The target is a VRR-NUC domain-containing protein from Acetobacteraceae.

Target sequence: MRRNRAEDILHTSIAKYLTLAEPEGFFWTSIENRRNGRNEGGRRKERGCKAGVPDILTIYRGSVLFLEVKSLKGRLQPSQKERIPEINNAGAGVVIVKSVEDVFHALTRKIVA

Starting antibody Fv, with VH and VL each numbered sequentially: VH: QVQLVQSGSELKKPGASVRISCKASGYTYTSKLMNWVRQAPGQGLEWMGWINTKTGETTYAQAFTGRFVFSLDTSVNTAYLQINSLEAGDTAVYYCARQPSSFGSEKEYWGQGTLVTVSS VL: QSALTQPPSASGSPGQSVTISCTGTSSDVGSLFLYSWYQQHPGSAPKLIIYEVSKRPSGVPDRFSGSKSGNTASLTVSGLQAEDEADYYCSSGDSDFVMVFGGGTKLTVL

The predicted pose of the binder on its target:
């Protein structure tokens, strides 16, 4: 999946935000799931990498929330539409975020809840 | 109250240096950023910058990028503001403050303030 | 760059309501979205009374309320009491935690 420049810029802003804002006991990481050539994509799939996994994983006190970074006009890819229900069925949330403010609201609801 | 305790007031001459301490006590888990705020007599609040108490990373507001230095001594849970080459215009109350996390906590902690007076 | 503009003063009679505005400039790239309000009596450190636009810390009376419309945050103090006479500052931060304070509003209870 190829991301546009606006989504990369937003993703970087979110990472900077999370680095500074996270409370004690909060874990997060970006998840890179992109192919860098034909042979690399095949090897990642053989190791169990799945297309459509959201961009950012967060964990707090056993609660898992994924964040999918999209520009204002961005749309979910077919693999993302397939993967999100699987993640929900496994008991984790997925939130589409289009700004740092969206991340704030998503995580505030999750941590307080 | 206040869960950040600052050092006492200082009277200094121009050209001297001063170091203000801000000791955290009790349990504080809501924010990693320690802010410094200046208030000159009769004036409003002025953000000076922050220090990340976990990494030591600093950010200074543009007006404070020269003579002002933030530092930490994590062994005694204390943050410091050093002001070098003091000028009369540095006369102010200086506050340390931890802000609420942008998610997860409502608590905020302000020190009681440290008056620095610079006079000839 | 960004500034938060507050009126320099406000006033009201006991029992009435007063609203203090705090307006950000449209030139901010990082978007100011985490508005807070502080109350400061003479000789004391500022006290947080509103965070995240409209939330009150424990112990702050519910006669203090906050709201936001566009780039303007508002603090409303209802049922004014003599002890509400103080300076009030708004603040906001961007996603890099660069903070901005308003110039302050001196609230007088008549």

All structures and binding outcomes here are computed, and none is measured.

## Step 1: VL D96V

With VL D96V, predicted affinity rises, and the mutation is kept. The aspartate in CDR-L3 only grazes target K16 and L20, whereas valine rests against both. A nonpolar side chain probably suits the leucine and the lysine's hydrocarbon stem better. Elsewhere, VH S102 stops leaning on target Y17.

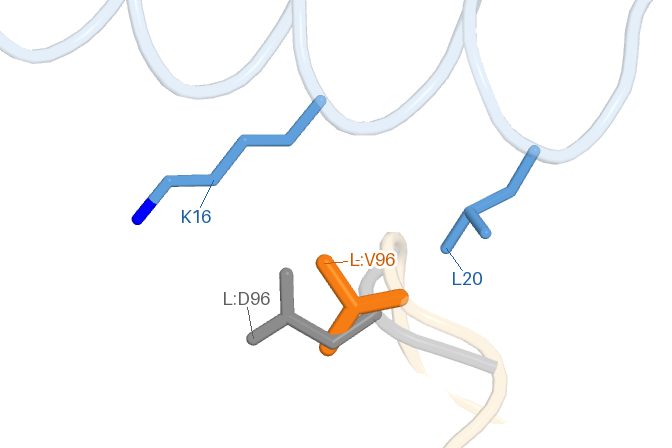
VL D96V beside target K16 and L20, with the old side chain gray, the new one orange and target residues blue. Dashes in these pictures mark polar contacts in a single prediction; the description keeps to bonds found in a majority of the models.

## Step 2: VL E52D

VL E52D is expected to give a weaker binder and is dropped. The CDR-L2 glutamate lies against target F104. Aspartate keeps the charge with a shorter reach, but this complex cannot be modelled reliably, so the cause is uncertain.

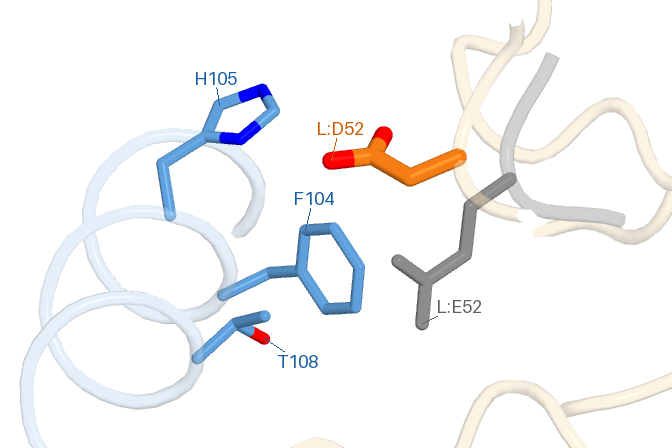
VL E52D with target F104, H105 and T108.

## Step 3: VL P57A + M99E

Predicted affinity rises with VL P57A + M99E, and both are carried forward. Neither site, in CDR-L2 and CDR-L3 respectively, consistently touches the target before or after.

The changes appear in VH. Its F103 trades nonpolar contact with target Y17 and L18 for target F104, and its backbone now hydrogen-bonds to Y17. VH K32 settles against target E22, while VH K54 loses its salt bridge to target E24. The benefit seems indirect and cannot be assigned to either mutation.

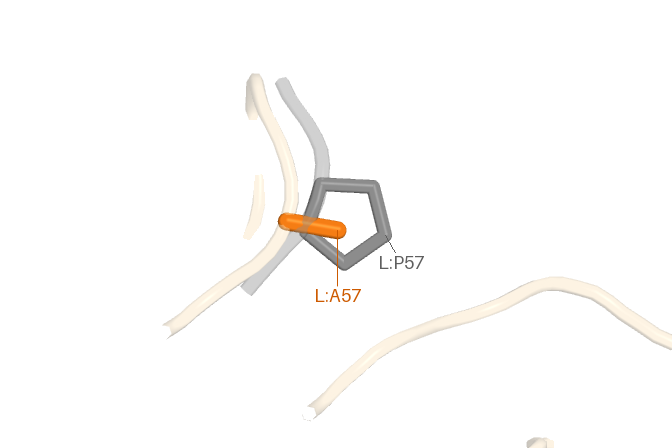
VL P57A, with no target residue near enough to draw.

## Step 4: VH T53I + VL F97L

VH T53I + VL F97L makes predicted affinity fall sharply, and both are discarded. VH position 53, in CDR-H2, stays clear of the target. In CDR-L3, F97 covers target Y17, L20 and A21, and leucine gives up Y17. VH F103 also shifts from target F104 toward Y17 and E22. The lost aromatic pairing may contribute, but this step cannot separate the mutations.

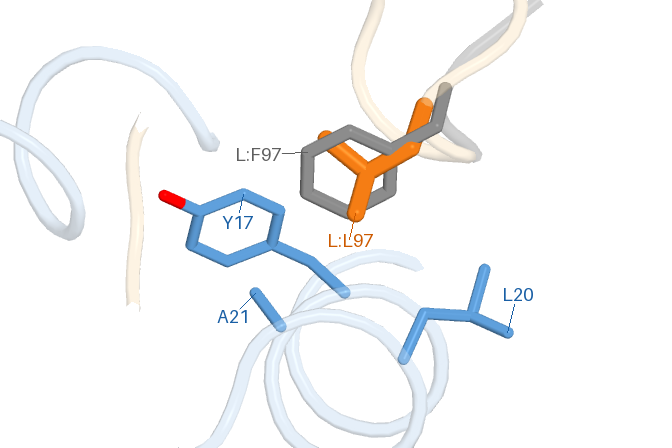
VL F97L with target Y17, L20 and A21.

## Step 5: VH S101G

VH S101G leaves predicted affinity about level and is not adopted. This CDR-H3 serine only brushes target P23 and E24, and glycine still skims P23. VH K32 sits less snugly against target E22. The serine side chain apparently adds little at this stage.

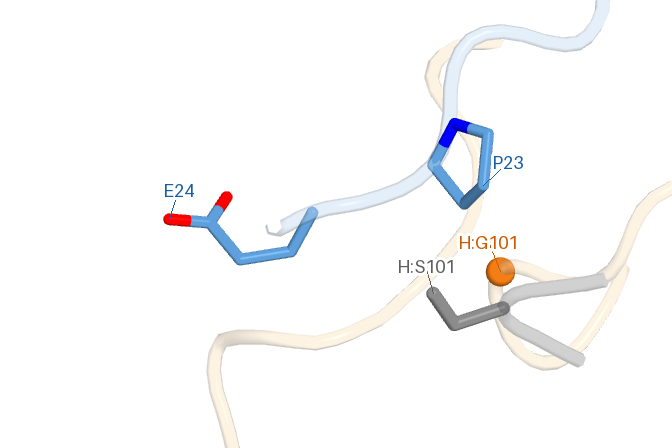
VH S101G with target P23 and E24.

## Step 6: VH Q99G

The design with VH Q99G is expected to be a stronger binder and becomes the best design so far. Neither residue at this CDR-H3 position engages the target. However, nearby VH S101 now presses on target P23 and hydrogen-bonds to the backbone of target E24, while VH K32 eases off target E22 but keeps its salt bridge. Glycine may give the loop the room or flexibility to seat itself better.

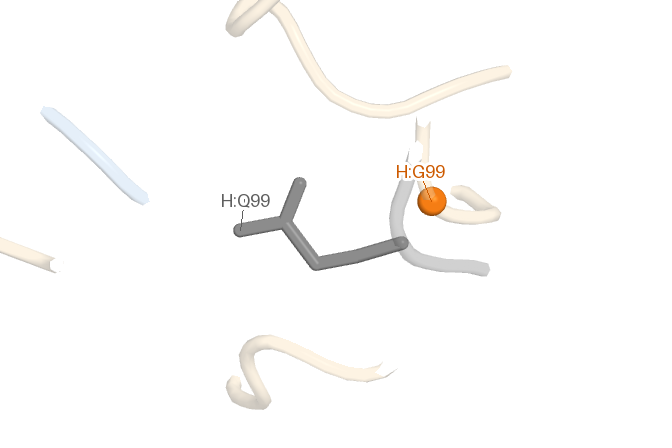
VH Q99G, with no target residue close enough to show.

## Step 7: VH K32N + VL V96M

Predicted affinity hardly moves with VH K32N + VL V96M, so neither is kept. In CDR-H1, K32 forms a salt bridge with target E22 and a hydrogen bond to the backbone of target T19. The shorter, neutral asparagine loses both. VL V96, by now resting only on target L20, becomes a methionine that also reaches target K16. A loss and a gain may cancel, or both may be minor.

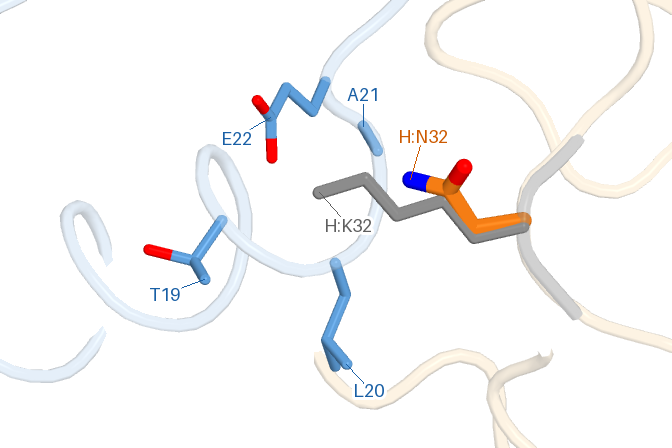
VH K32N with target T19, L20, A21 and E22.

## Step 8: VH Y29W + VL K55R

VH Y29W + VL K55R yields what is expected to be a weaker binder, and the pair is set aside. In CDR-H1, tryptophan keeps the tyrosine's contact with target E24 and adds target R61. In CDR-L2, arginine comes just within reach of target T108 and V112, which lysine does not. These added contacts do not explain the decline.

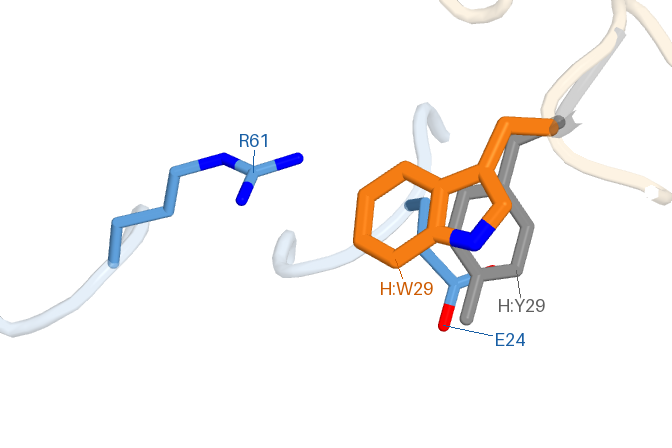
VH Y29W with target E24 and R61.

## Step 9: VL F97L

With VL F97L alone, predicted affinity falls, so phenylalanine stays. Leucine holds on to target L20 but loses Y17 and A21. As in step 4, it seems too small to span this helical patch as the flat ring does. The fall is milder here, though the background has also changed.

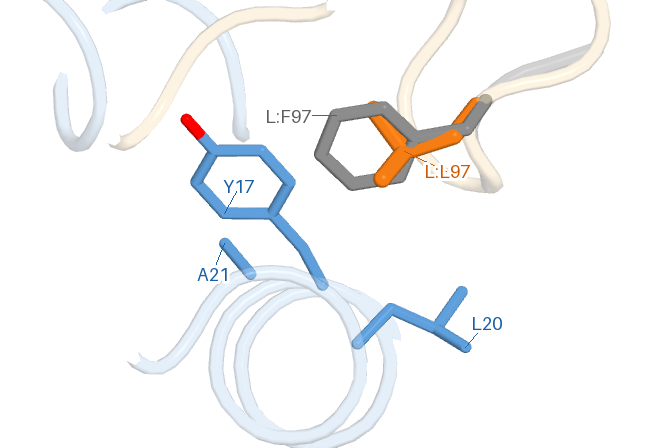
VL F97L beside target Y17, L20 and A21.

## Step 10: VL G93S

VL G93S makes no real difference to predicted affinity and is not retained. This CDR-L3 position has no lasting contact with the target as either residue, and appears to have room for a small side chain.

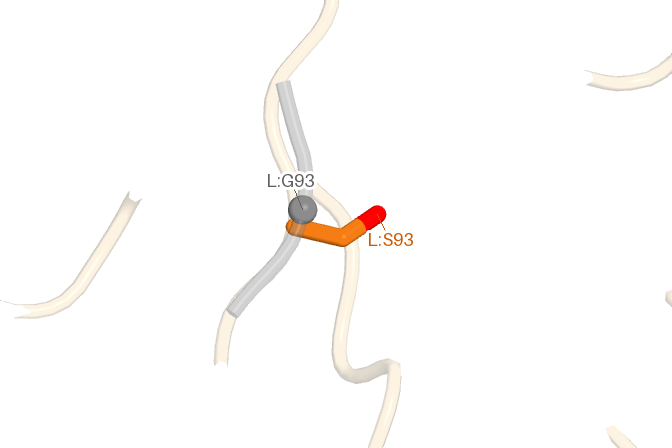
VL G93S, with no target residue within drawing range.

## Step 11: VL E52D

Applied to the best design so far, VL E52D leaves predicted affinity essentially unchanged, and glutamate stays. This time aspartate lies against target F104 just as glutamate does. The poorer result in step 2 may therefore reflect the earlier background or the uncertain model, rather than a need for the longer side chain.

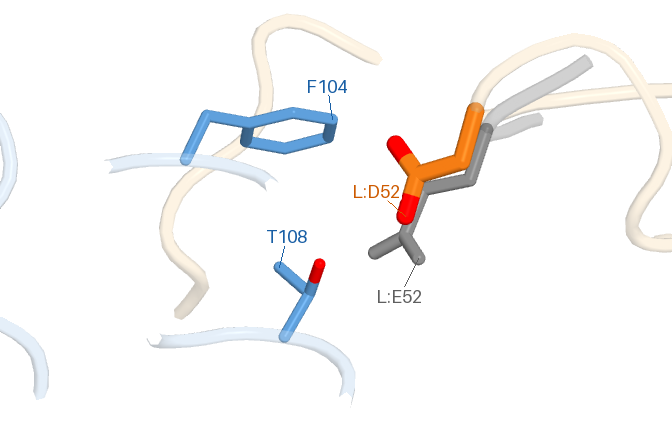
VL E52D with target F104 and T108.

## Step 12: VL F33M

Predicted affinity falls with VL F33M, which is dropped. The CDR-L1 phenylalanine lies across V100, E101 and F104 on a target helix, while methionine keeps only a glancing touch on E101. A flexible chain seems a poor substitute for a broad, rigid ring here.

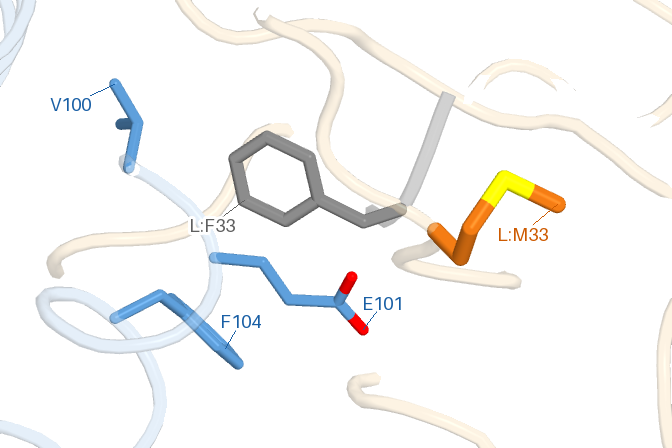
VL F33M with target V100, E101 and F104.

## Step 13: VL F33L

VL F33L is expected to produce a weaker binder and is not kept. Leucine retains target F104 and picks up Y17, but leaves V100 and E101. New contacts from VL L32 to target E101 and from VL L34 to target H105 do not compensate. Both replacements of VL F33 suggest that the ring's shape matters beyond its hydrophobicity.

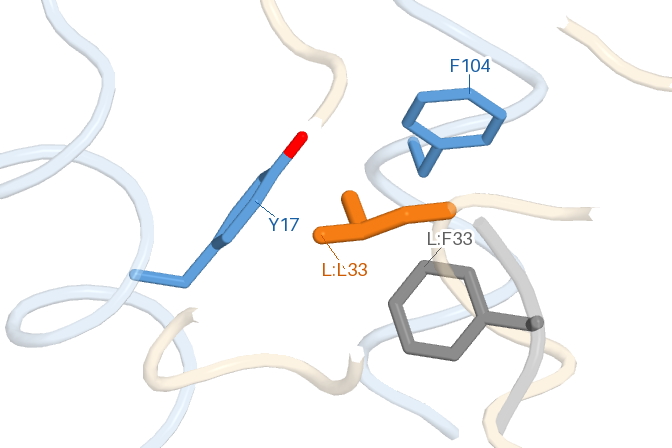
VL F33L with target Y17 and F104, the old binder overlaid on the new pose.

## Step 14: VH F103L

With VH F103L, predicted affinity falls steeply, and phenylalanine is retained. This CDR-H3 ring nestles among target P23, F26, Y60, F104, L107 and T108. Leucine keeps the backbone hydrogen bond to target Y17, stays against F104 and L107 and adds I111, but loses the rest.

VH S101 also lets go of target P23 and E24, and VH K32 swaps its salt bridge with target E22 for a hydrogen bond to that residue's backbone. New polar links, from VH K54 to target E24 and VH S102 to target A21, apparently cannot offset an underfilled aromatic pocket.

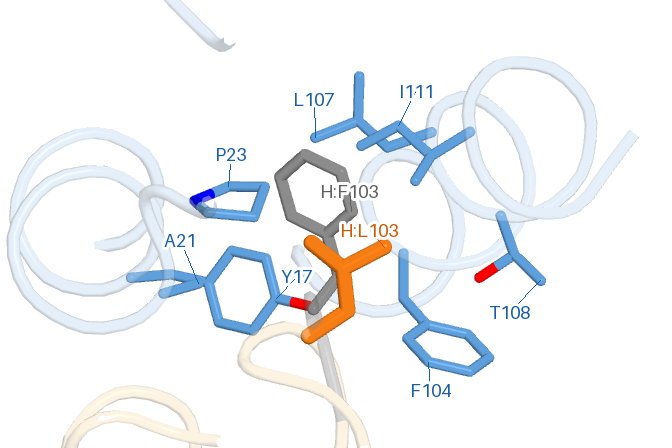
VH F103L with target Y17, A21, P23, F104, L107, T108 and I111.

## Step 15: VL L34F

Predicted affinity holds roughly steady with VL L34F, and leucine stays. In CDR-L1, phenylalanine keeps the leucine's contact with target F104 and extends to Y17. The site accepts a ring, but the wider contact brings no evident benefit.

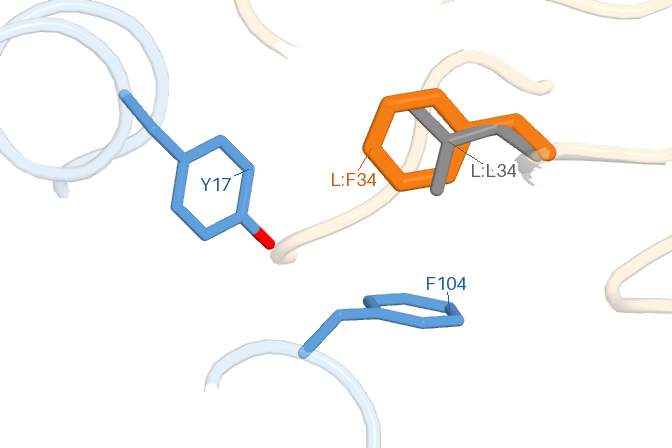
VL L34F with target Y17 and F104.

## Step 16: VH S102A

VH S102A is expected to make a much weaker binder and is discarded. The CDR-H3 serine only grazes target A21 and P23. Alanine sits closer against P23, and VH F103 gains target A21. However, VH Y29 leaves target E24, VH S101 leaves target P23, and the salt bridge from VH K32 to target E22 breaks. The hydroxyl may help shape the loop, since its own contacts do not explain so large a loss.

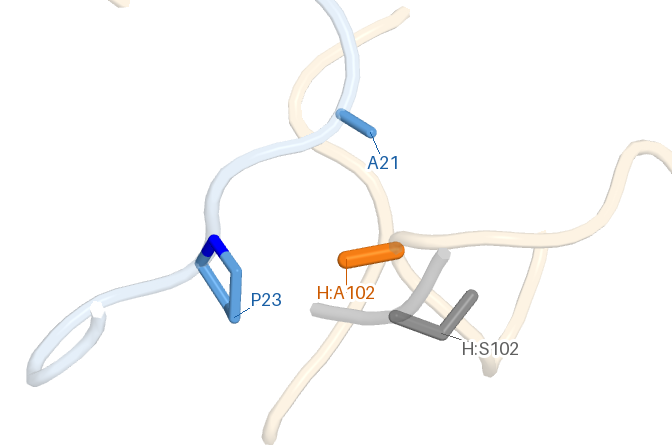
VH S102A with target A21 and P23.

## Step 17: VH S101Y + F103T

Predicted affinity falls a long way with VH S101Y + F103T, and neither is adopted. Both CDR-H3 positions lose their hold on the target, including the hydrogen bonds to target E24 and Y17, and the antibody takes a different pose. Threonine is probably too small and polar for the pocket, consistent with step 14, but the bulky tyrosine could also be responsible.

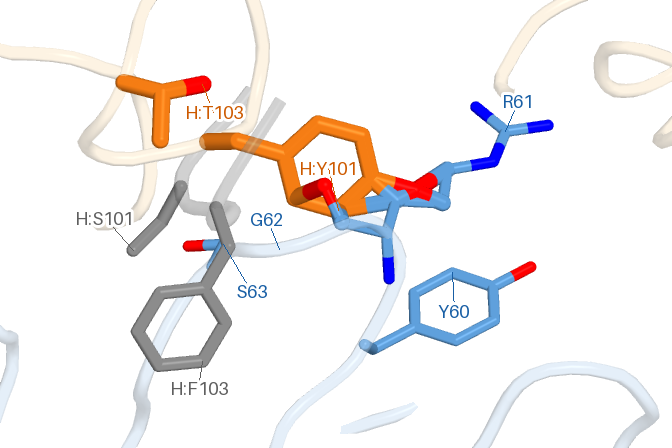
VH S101Y + F103T with target Y60, R61, G62 and S63, the old binder overlaid on the new pose.

## The final design

The best design overall comes from step 6 and carries VH Q99G and VL P57A + D96V + M99E. It is expected to be a much stronger binder than the start, and its interface is modelled with confidence.

Final sequence: VH: QVQLVQSGSELKKPGASVRISCKASGYTYTSKLMNWVRQAPGQGLEWMGWINTKTGETTYAQAFTGRFVFSLDTSVNTAYLQINSLEAGDTAVYYCARGPSSFGSEKEYWGQGTLVTVSS VL: QSALTQPPSASGSPGQSVTISCTGTSSDVGSLFLYSWYQQHPGSAPKLIIYEVSKRASGVPDRFSGSKSGNTASLTVSGLQAEDEADYYCSSGDSVFVEVFGGGTKLTVL

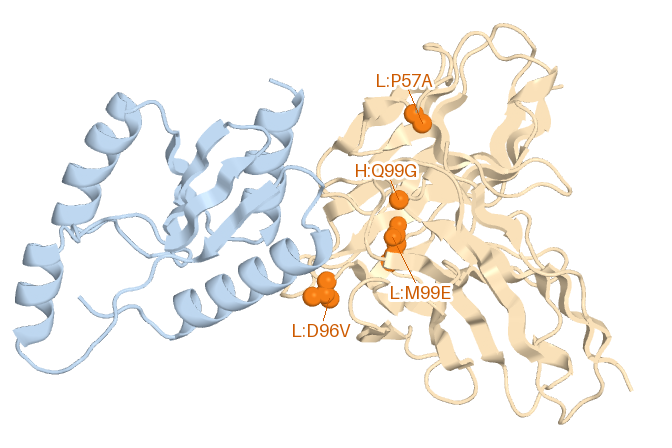
The final complex, with the target pale blue, the binder pale orange and side chains that differ from the start as orange spheres.

## What the target wants

The predictions favor phenylalanine at three anchors. VH F103 fills the pocket lined by target P23, F26, Y60, F104, L107 and T108. VL F97 spans target Y17, L20 and A21, and VL F33 covers target V100, E101 and F104. Beside target L20, which VH W50 also touches, they favor a nonpolar residue such as valine at VL 96 over aspartate.

Around the target's E22 to E24 loop, they favor glycine at VH 99 and serine at VH 102, probably for loop shape, with VH S101 hydrogen-bonding to the target backbone. VH K32 pairs with target E22, though its separate value is untested. VL 34 and 93 tolerate the changes tried, as does VL 52 in the final background.

The main things to avoid are non-aromatic replacements at the anchors and alanine at VH 102. Extra contacts at the rim bring no predicted gain in themselves, while mutations away from the target can help, apparently by reseating CDR-H3.